Engineer: The target is 5-formyltetrahydrofolate cyclo-ligase from Megamonas. The site is a patch of loops with neighbouring helices and strands, and the binder is a nanobody.

Target sequence: MQTQLTKNKKTQRKFFLEQRRALCTSDREMYSKQIIQKVINSAQYQKSTVCFLFAAMKDEVQTKELILDALRAGKRVCLPYITDKKNGLMEATEISSFDELIVGAYGILSVNENNLRFVNPQDIDFILVPGVGFDKRGYRLGMGGGFYDRYLPKAINAYLTAVIYNCQLADTVVIDEYDAKVDAIFTEKESIIL

Starting nanobody: QVQLVESGGGLVQAGGSLRLSCVVSGSILSIYRAGWYRQAPGKQRELVAAINTRGTIYYVDSVKGRFTISKDNAKKTVYLQMNSLKPEDTADYFCNLRNLLDYGEDVWGQGTQVTVSS

Folding the sequences together gives this model.
């Protein structure tokens, strides 16, 4: 019974998105603080000098405090910029301060297109990886655009850390041959080092 | 102390093949991102191919489809299979190991010369 459903990435995305949306705002805030503190305390983040992070959507693990921590620590901080939406391509663009970000749709912070400073993927040593779900092998189920799946292989020197709520941690996600793995997964309940 | 010894370079005609080897001593290979760089006279060193601890592989565009990186953790050896060689592939080729858990620990080999004649 489960085999047909677990082979269908679309069905699995819907399940995990529903689980994530079911969290109330106070739980999201509490869990995000716990998860982000685990990242901040990790040796790989602390030793990193060039970080590729993301600005969280409303229901994702909230990343603002990590971005601020990285900037205060003097790290180079990059955020994603979509260069070709049709083909699922993005680049990492550096920011120097949090107030370079502009408020986009639904209050979600975005990079300023007039201030793009692309970073060579080979120079990135730490990447915070979003996803709809992860399994304990480190495989990611994304939103379906393929942006991270195409980008991560270019960042060959980076340590990859996923942040998700524990309800997004699966026994198995549906993957294909080319799906990338991460090096670590943090939830409010677990720290999985691979 | 970790050491790298490259071999397999030499003179080859355009269209030919070479296999470079990099033997690692003093540590285990599986904990490193392994890479091959090249440097032609008067040019900057460039990353040609790499394979990391997750098994992810990178190639520079100019060698895609012609070069293949691989490793054998048991033999502590990193390989670069170079097919359909062109004169512009002429360079010194260097093996490199990087420990992603300890960011300041790149290890470099002495290099092996590849010359592709037309």
């Amino acid at each position: 019974m489960q085999t047909q459903l677990t082979k269908n990435k679309k069905t699995q995305r819907k399940f995990f998105l529903e689980q994530r949306r079911a969290l109330c705002t106070s739980d999201r805030e509490m869990y995000s603080k716990q998860i982000i503190q685990k990242v901040i305390n990790s040796a790989q983040y602390q030793k990193s000098t060039v970080c590729f992070l993301f600005a969280a959507m409303k229901d994702e693990v909230q990343t603002k405090e990590l971005i601020l921590d990285a900037l205060r620590a003097g790290k180079r901080v990059c955020l994603p910029y979509i260069t070709d939406k049709k083909n699922g391509l993005m680049e990492a663009t550096e920011i120097s301060s949090f107030d370079e970000l502009i408020v986009g749709a639904y209050g979600i912070l975005s990079v300023n297109e007039n201030n793009l400073r692309f970073v060579n993927p080979q120079d990135i040593d730490f990447i915070l990886v979003p996803g709809v779900g992860f399994d304990k092998r480190g495989y990611r189920l994304g939103m379906g655009g393929g942006f991270y799946d195409r980008y991560l292989p270019k960042a060959i020197n980076a340590y990859l850390t996923a942040v998700i709520y524990n309800c997004q941690l699966a026994d198995t996600v549906v993957i294909d041959e080319y799906d990338a793995k991460v090096d670590a997964i943090f939830t409010e309940k677990e720290s999985i080092i691979l | 102390q970790v050491q790298l010894v490259e071999s397999g370079g030499g003179l080859v005609q355009a269209g030919g093949s070479l296999r470079l080897s990099c033997v690692v001593s003093g540590s285990i290979l599986s904990i490193y991102r392994a890479g091959w760089y090249r440097q032609a006279p008067g040019k900057q060193r460039e990353l040609v191919a790499a394979i990391n601890t997750r098994g992810t592989i990178y190639y520079v565009d100019s060698v895609k489809g012609r070069f293949t990186i691989s490793k054998d953790n048991a033999k502590k050896t990193v390989y670069l299979q170079m097919n359909s060689l062109k004169p512009e592939d002429t360079a010194d080729y260097f093996c490199n190991l990087r420990n992603l858990l300890d960011y300041g620990e790149d290890v470099w080999g002495q290099g092996t010369q590849v010359t592709v004649s037309s």

Analyst: All structures and binding outcomes here are computed, not measured. Numbering runs sequentially along each chain, without an antibody scheme. The nanobody's CDR2 loop gathers around target Ile156, Arg33 in CDR1 hydrogen-bonds to target Asn157, and CDR3 lies across target Gln44, Lys47, Asp125, Asn157 and Tyr159.

Engineer: In CDR2, Asn52 rests against target Ile156 and hydrogen-bonds to its backbone. How does tyrosine in place of Asn52 affect the bound state?

Analyst: It is predicted to be destabilised, so the starting design remains the reference, our best so far. No reliable pose emerges. Perhaps the ring cannot fit where the small amide reaches the backbone.

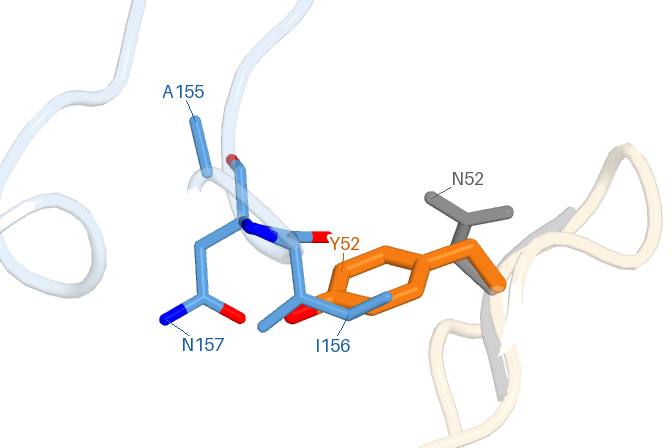
Tyrosine (orange) in place of Asn52 (gray), overlaid on the reference pose, with target Ala155, Ile156 and Asn157 (blue). These views use one predicted model apiece and draw its polar contacts as dashes; the discussion ignores those that don't recur across predictions.

Engineer: Also in CDR2, Arg54 forms a salt bridge with target Asp183, bonds to the Ala158 backbone and touches Leu160 and Val182. Binder Thr56 touches target Pro153 and Ile156. What would you expect from tyrosine in place of both?

Analyst: Expect weaker binding, likely. The mutant cannot be placed with confidence. Two rings may crowd the loop, but their effects cannot be separated.

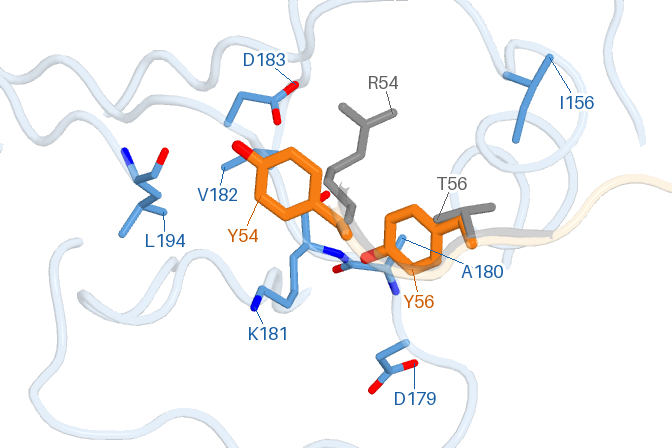
Tyrosines in place of Arg54 and Thr56, overlaid on the reference pose near target Ile156, Val182 and Asp183.

Engineer: Tyr103 in CDR3 bonds to the backbones of target Gln44 and Asp125 and lies against Lys47 and Ser48. What does asparagine in its place do?

Analyst: Nothing notable; predicted binding holds steady, and the reference stays. Asparagine keeps only the contact with target Lys47, suggesting that tyrosine's hydrogen bonds bring little net benefit.

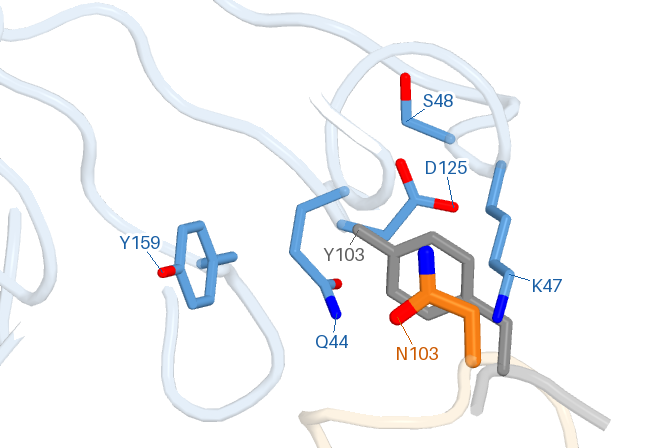
Asparagine in place of Tyr103, with target Gln44, Lys47 and Asp125.

Engineer: Say what serine in place of that same Tyr103 does to the interaction.

Analyst: The modelled interaction holds, and the reference is unchanged. Serine only grazes target Lys47, and binder Arg54 loses contact with target Val182. The ring again looks dispensable.

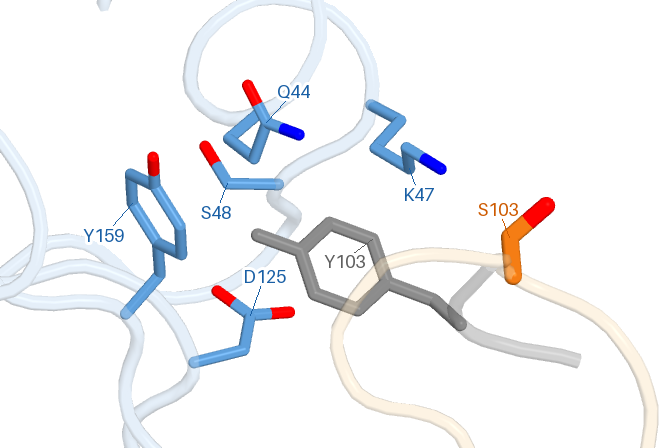
Serine in place of Tyr103, with target Gln44, Lys47 and Asp125.

Engineer: Rate leucine in place of Arg54, the partner of target Asp183, as positive, negative or null for affinity.

Analyst: Most likely null, by prediction, so arginine stays. Leucine gives up the salt bridge and backbone bond but meets target Lys181 and Val182. Nonpolar contact may offset the loss.

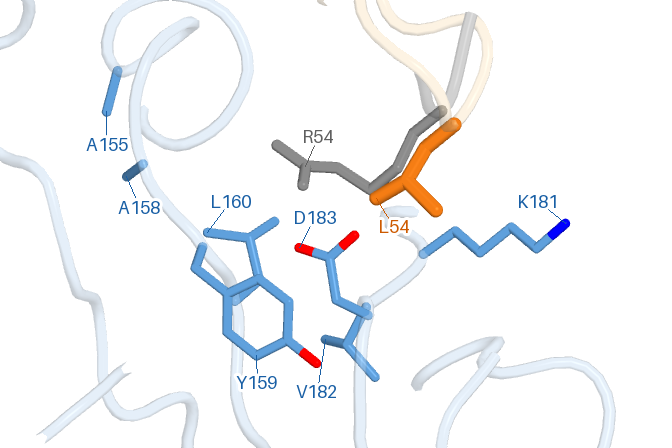
Leucine in place of Arg54, with target Lys181, Val182 and Asp183.

Engineer: Arg98 in CDR3 touches target Asn157, while binder Tyr103 bonds to target Gln44 and Asp125. How would you characterise leucine in place of Arg98 with arginine in place of Tyr103?

Analyst: The computed bound state is stabilised, and this becomes the reference. Leu98 still touches target Asn157. Arg103 meets target Lys47 and bonds to the Asp125 and Asn157 backbones, while binder Arg54 gains a bond to the backbone of target Lys181. Arginine plausibly suits backbone carbonyls near an acidic residue, though either substitution could be responsible.

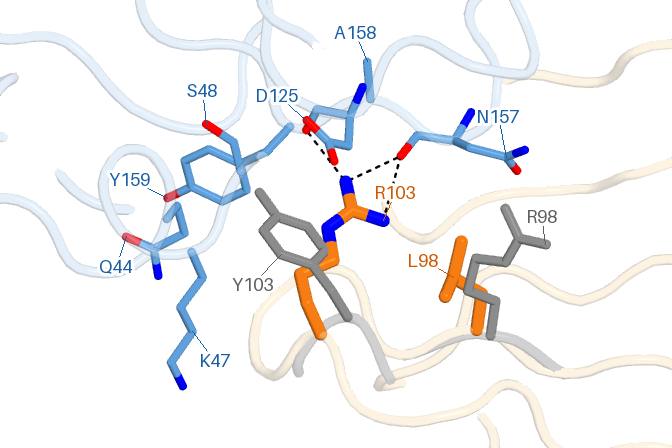
Leucine in place of Arg98 and arginine in place of Tyr103, with target Lys47, Asp125 and Asn157.

Engineer: Binder Arg33 and Tyr58 both touch target Ile156, and bond to Asn157 and Gln122 respectively. What would you expect from proline in place of Arg33, arginine in place of Tyr58 and proline in place of the backbone-binding Arg103?

Analyst: Expect much weaker binding. There is no dependable pose. Three hydrogen-bonding side chains change at once, and the prolines may also distort their loops.

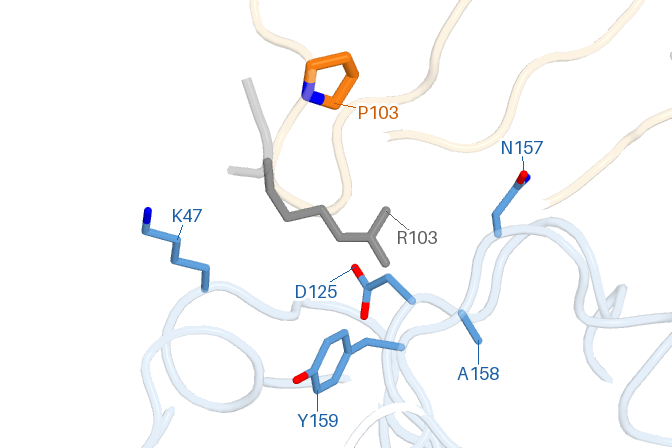
Proline in place of Arg103, overlaid on the reference pose near target Asp125 and Asn157.

Engineer: Gly104 in CDR3 has no lasting target contact. What does aspartate in its place do to binding?

Analyst: It strengthens predicted binding and joins the reference. The contacts do not explain why. Aspartate makes no steady contact either, and binder Ala50, Arg54 and Arg103 lose links to target Ile156, Lys181 and Lys47 respectively.

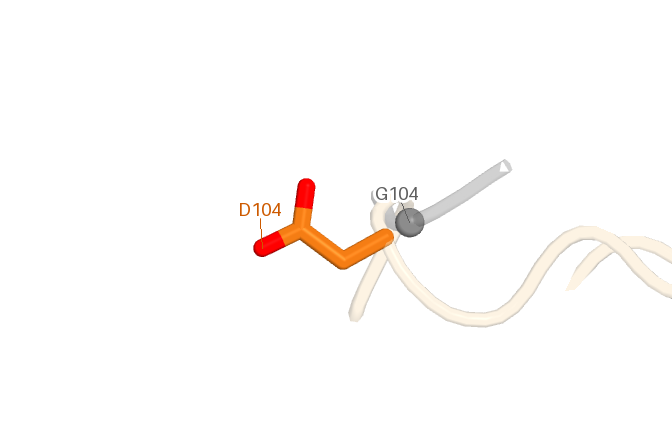
Aspartate in place of Gly104, with no target residue near enough to draw.

Engineer: Binder Thr56 touches target Pro153 and Ile156, and Asp102 in CDR3 forms a salt bridge with target Lys47. Say what phenylalanine in place of Thr56 and tyrosine in place of Asp102 do together.

Analyst: They greatly loosen the modelled interaction. Phe56 touches target Leu152 and Pro153 but leaves Ile156. Tyr102 lies against target Lys47 without pairing with its charge. Either change could be costly.

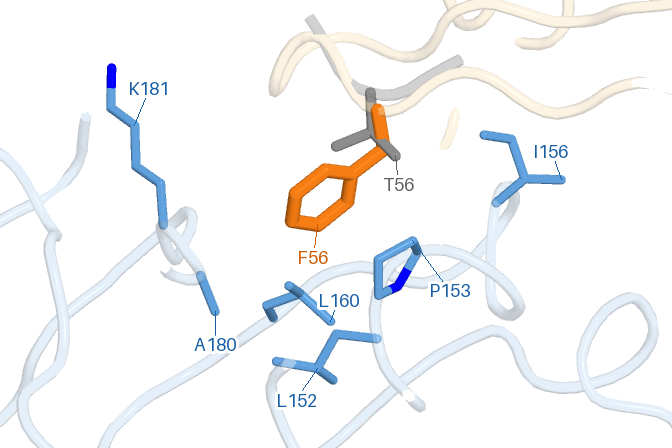
Phenylalanine in place of Thr56, with target Leu152, Pro153 and Ile156.

Engineer: Then rate phenylalanine in place of Thr56 alone.

Analyst: Strongly negative for predicted affinity. The ring touches only target Pro153. Binder Ala50 and Tyr58 gain contact with target Ile156 and Gln122 respectively, while binder Arg54 loses target Val182. This substitution is damaging by itself, probably because it is too bulky.

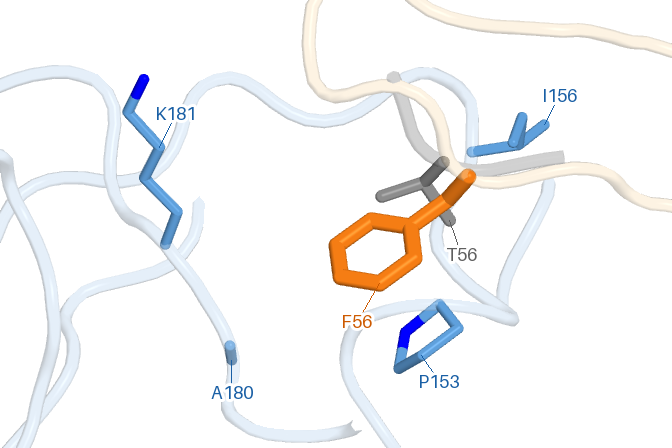
Phenylalanine in place of Thr56, with target Pro153, Ile156 and Lys181.

Engineer: Binder Arg103 bonds to the backbones of target Asp125 and Asn157. How does proline in its place, alone, affect the bound state?

Analyst: It is destabilised in the prediction. Proline touches target Lys47 and donates no hydrogen bonds. Binder Asn52 also loses its bond to target Ile156, and binder Leu101 its contact with target Gln44, so the disturbance may spread.

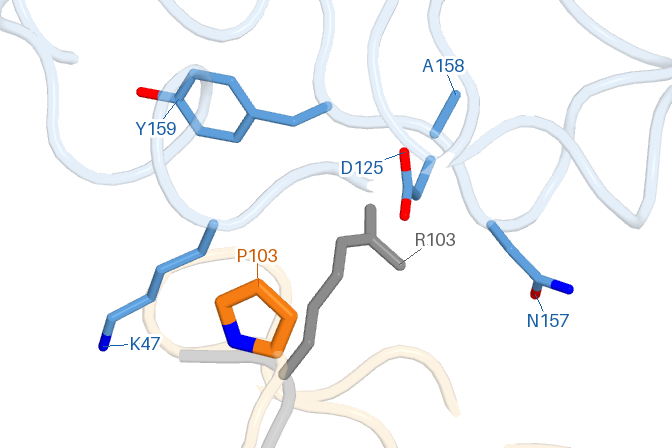
Proline in place of Arg103, with target Lys47, Asp125 and Asn157.

Engineer: Binder Asn52 holds the backbone of target Ile156, and Leu101 in CDR3 touches target Gln44 and Tyr159. What would you expect from isoleucine in place of Asn52 with phenylalanine in place of Leu101?

Analyst: Expect far weaker binding. No trustworthy pose results. Isoleucine's side chain cannot make asparagine's hydrogen bond, which may matter, but phenylalanine could share the blame.

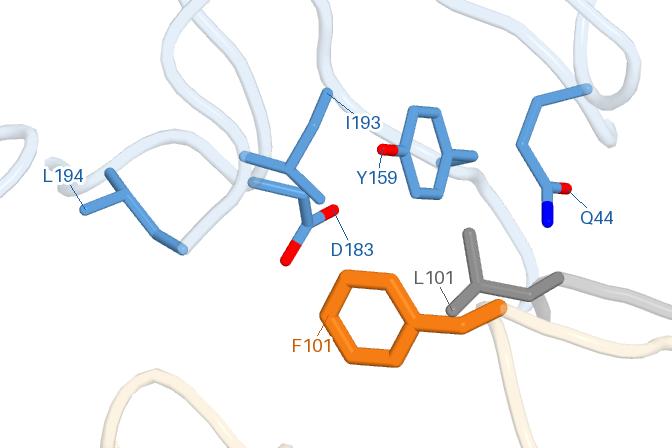
Phenylalanine in place of Leu101, with target Gln44, Tyr159 and Leu194.

Engineer: Binder Arg54 pairs with target Asp183, and binder Leu98 touches target Asn157. What does leucine in place of Arg54 plus tyrosine in place of Leu98 do?

Analyst: It sharply weakens predicted binding, and the pose is uncertain. Leu54 is tolerated in the starting design, so suspicion falls on Tyr98 or the combination, although the background differs.

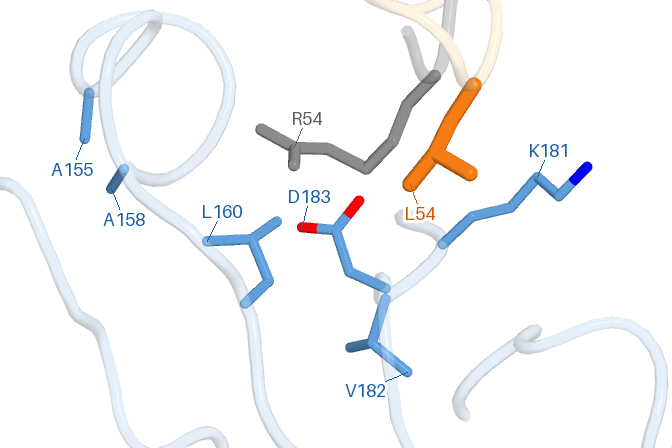
Leucine in place of Arg54, with target Ala158, Leu160 and Asp183.

Engineer: Say what glutamate in place of Leu101, which touches target Gln44 and Tyr159, does to the interaction.

Analyst: It tightens the modelled interaction, giving a new reference. Glutamate stays against target Tyr159, and binder Asp104 gains a salt bridge with target Lys47. The benefit may come indirectly, from how the loop settles.

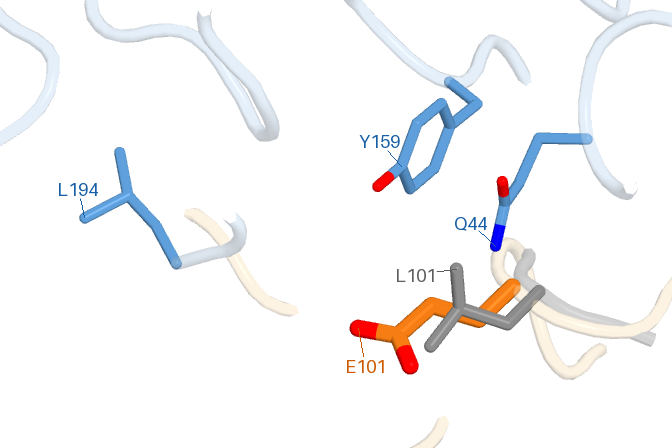
Glutamate in place of Leu101, with target Gln44, Tyr159 and Leu194.

Engineer: Rate tyrosine in place of Arg103, restoring the original residue where arginine bonds to target Asp125 and Asn157.

Analyst: Strongly negative for computed affinity. Tyrosine keeps both backbone bonds and adds one to target Tyr159, so the contacts do not explain it. Perhaps the positive charge matters now that the loop is more acidic.

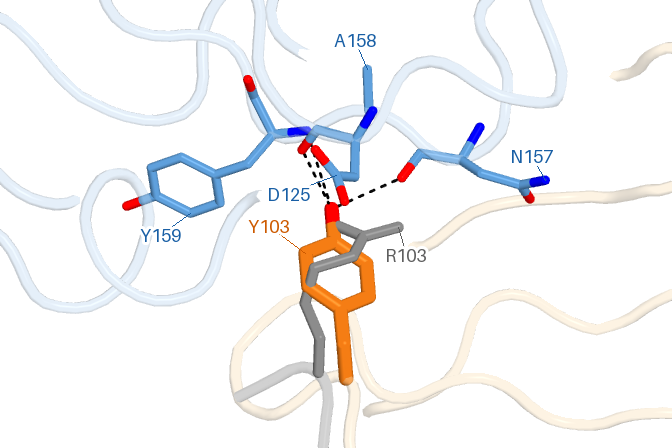
Tyrosine in place of Arg103, with target Asp125, Asn157 and Tyr159.

Engineer: Ile28 in CDR1 and Asp106 in CDR3 lack steady target contacts, while binder Thr56 touches target Pro153 and Ile156. How would you characterise aspartate in place of Ile28, serine in place of Thr56 and asparagine in place of Asp106?

Analyst: The predicted bound state is stabilised, and all three enter the reference. Ser56 touches only target Pro153. Binder Ala50 and Tyr58 gain contact with target Ile156 and Gln122 respectively, and binder Arg54 bonds to the backbone of target Ala155. The nanobody's Leu47 and Leu98 lose touch with target Gln122 and Asn157 respectively. A smaller side chain may let CDR2 settle closer, but no single substitution can take the credit.

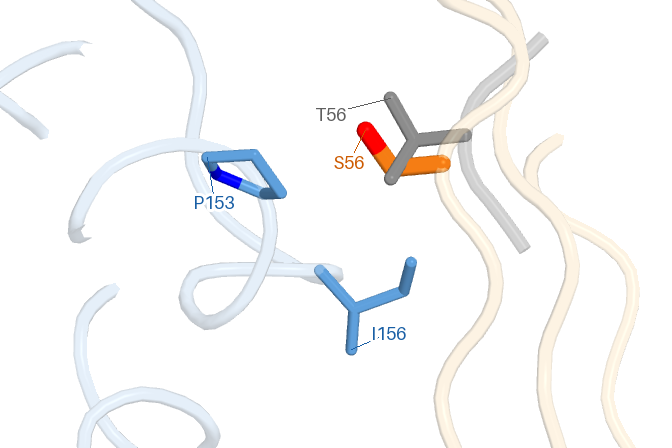
Serine in place of Thr56, with target Pro153 and Ile156.

Engineer: Binder Tyr58 bonds to target Gln122, binder Arg103 to the target backbone, and binder Asp104 pairs with target Lys47. What would you expect from arginine in place of Tyr58, phenylalanine in place of Arg103 and threonine in place of Asp104?

Analyst: Expect much weaker binding, likely. This mutant finds no convincing pose, possibly because several polar anchors go together.

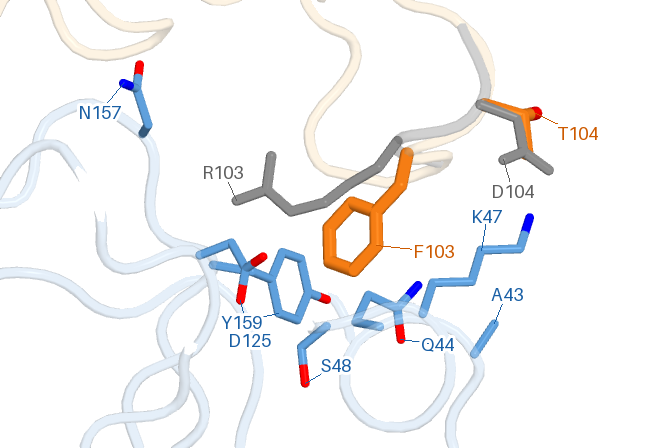
Phenylalanine in place of Arg103 and threonine in place of Asp104, overlaid on the reference pose near target Lys47, Asp125 and Asn157.

Engineer: Binder Arg33, Tyr58 and Asp102 engage target Asn157, Gln122 and Lys47 respectively. What do isoleucine in place of Arg33, lysine in place of Tyr58 and serine in place of Asp102 do?

Analyst: They greatly weaken predicted binding, and the nanobody sits differently. Ile33 meets target Tyr106, Ser102 brushes target Met57 and Met143, and binder Lys58 has no steady partner. The original polar contacts may jointly set the orientation.

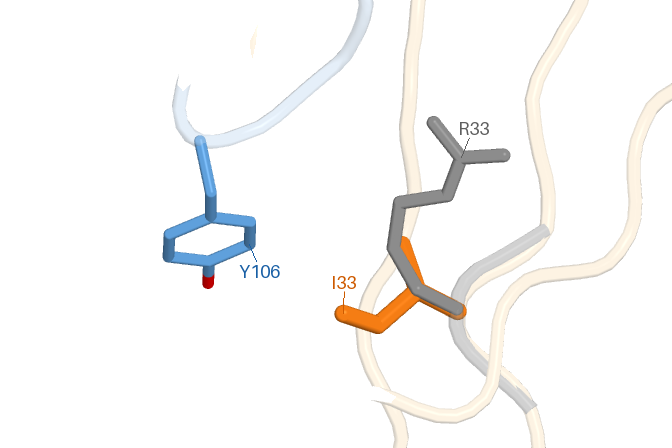
Isoleucine in place of Arg33 near target Tyr106, with the reference binder overlaid on the new pose.

Engineer: Which design comes out best overall?

Analyst: The reference carrying Asp28, Ser56, Leu98, Glu101, Arg103, Asp104 and Asn106. It is predicted to bind far better than the start, with a confidently modelled interface.

Its sequence: QVQLVESGGGLVQAGGSLRLSCVVSGSDLSIYRAGWYRQAPGKQRELVAAINTRGSIYYVDSVKGRFTISKDNAKKTVYLQMNSLKPEDTADYFCNLLNLEDRDENVWGQGTQVTVSS

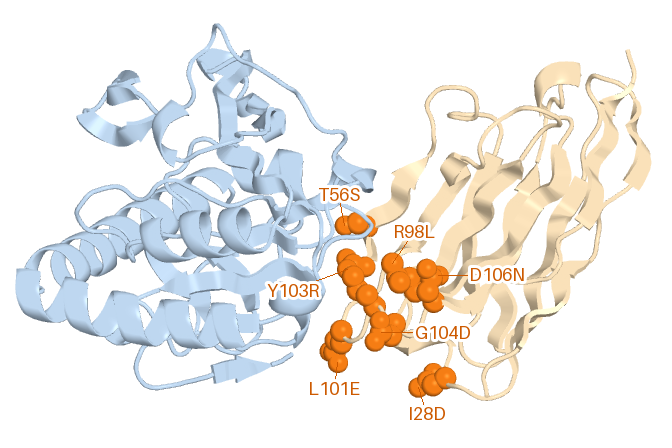
The final complex, with the target pale blue, the binder pale orange and side chains that differ from the start as orange spheres.

Engineer: So what does this target want from a binder?

Analyst: In CDR2, the predictions favor compact side chains around target Pro153 and Ile156: the binder's Ala50, a backbone-bonding Asn52 and a small residue at 56. Binder Arg33 and Tyr58 supply hydrogen bonds to target Asn157 and Gln122, though neither is changed alone. Binder Arg54 pairs with target Asp183, but leucine can stand in for it in the starting design.

In CDR3, they favor Arg103 reaching the backbones of target Asp125 and Asn157, flanked by acidic binder residues: Glu101 by target Tyr159, and Asp102 and Asp104 pairing with target Lys47. They argue against aromatic bulk at binder positions 52 and 56, proline at 103, tyrosine there within the acidic loop, and removing several polar anchors at once.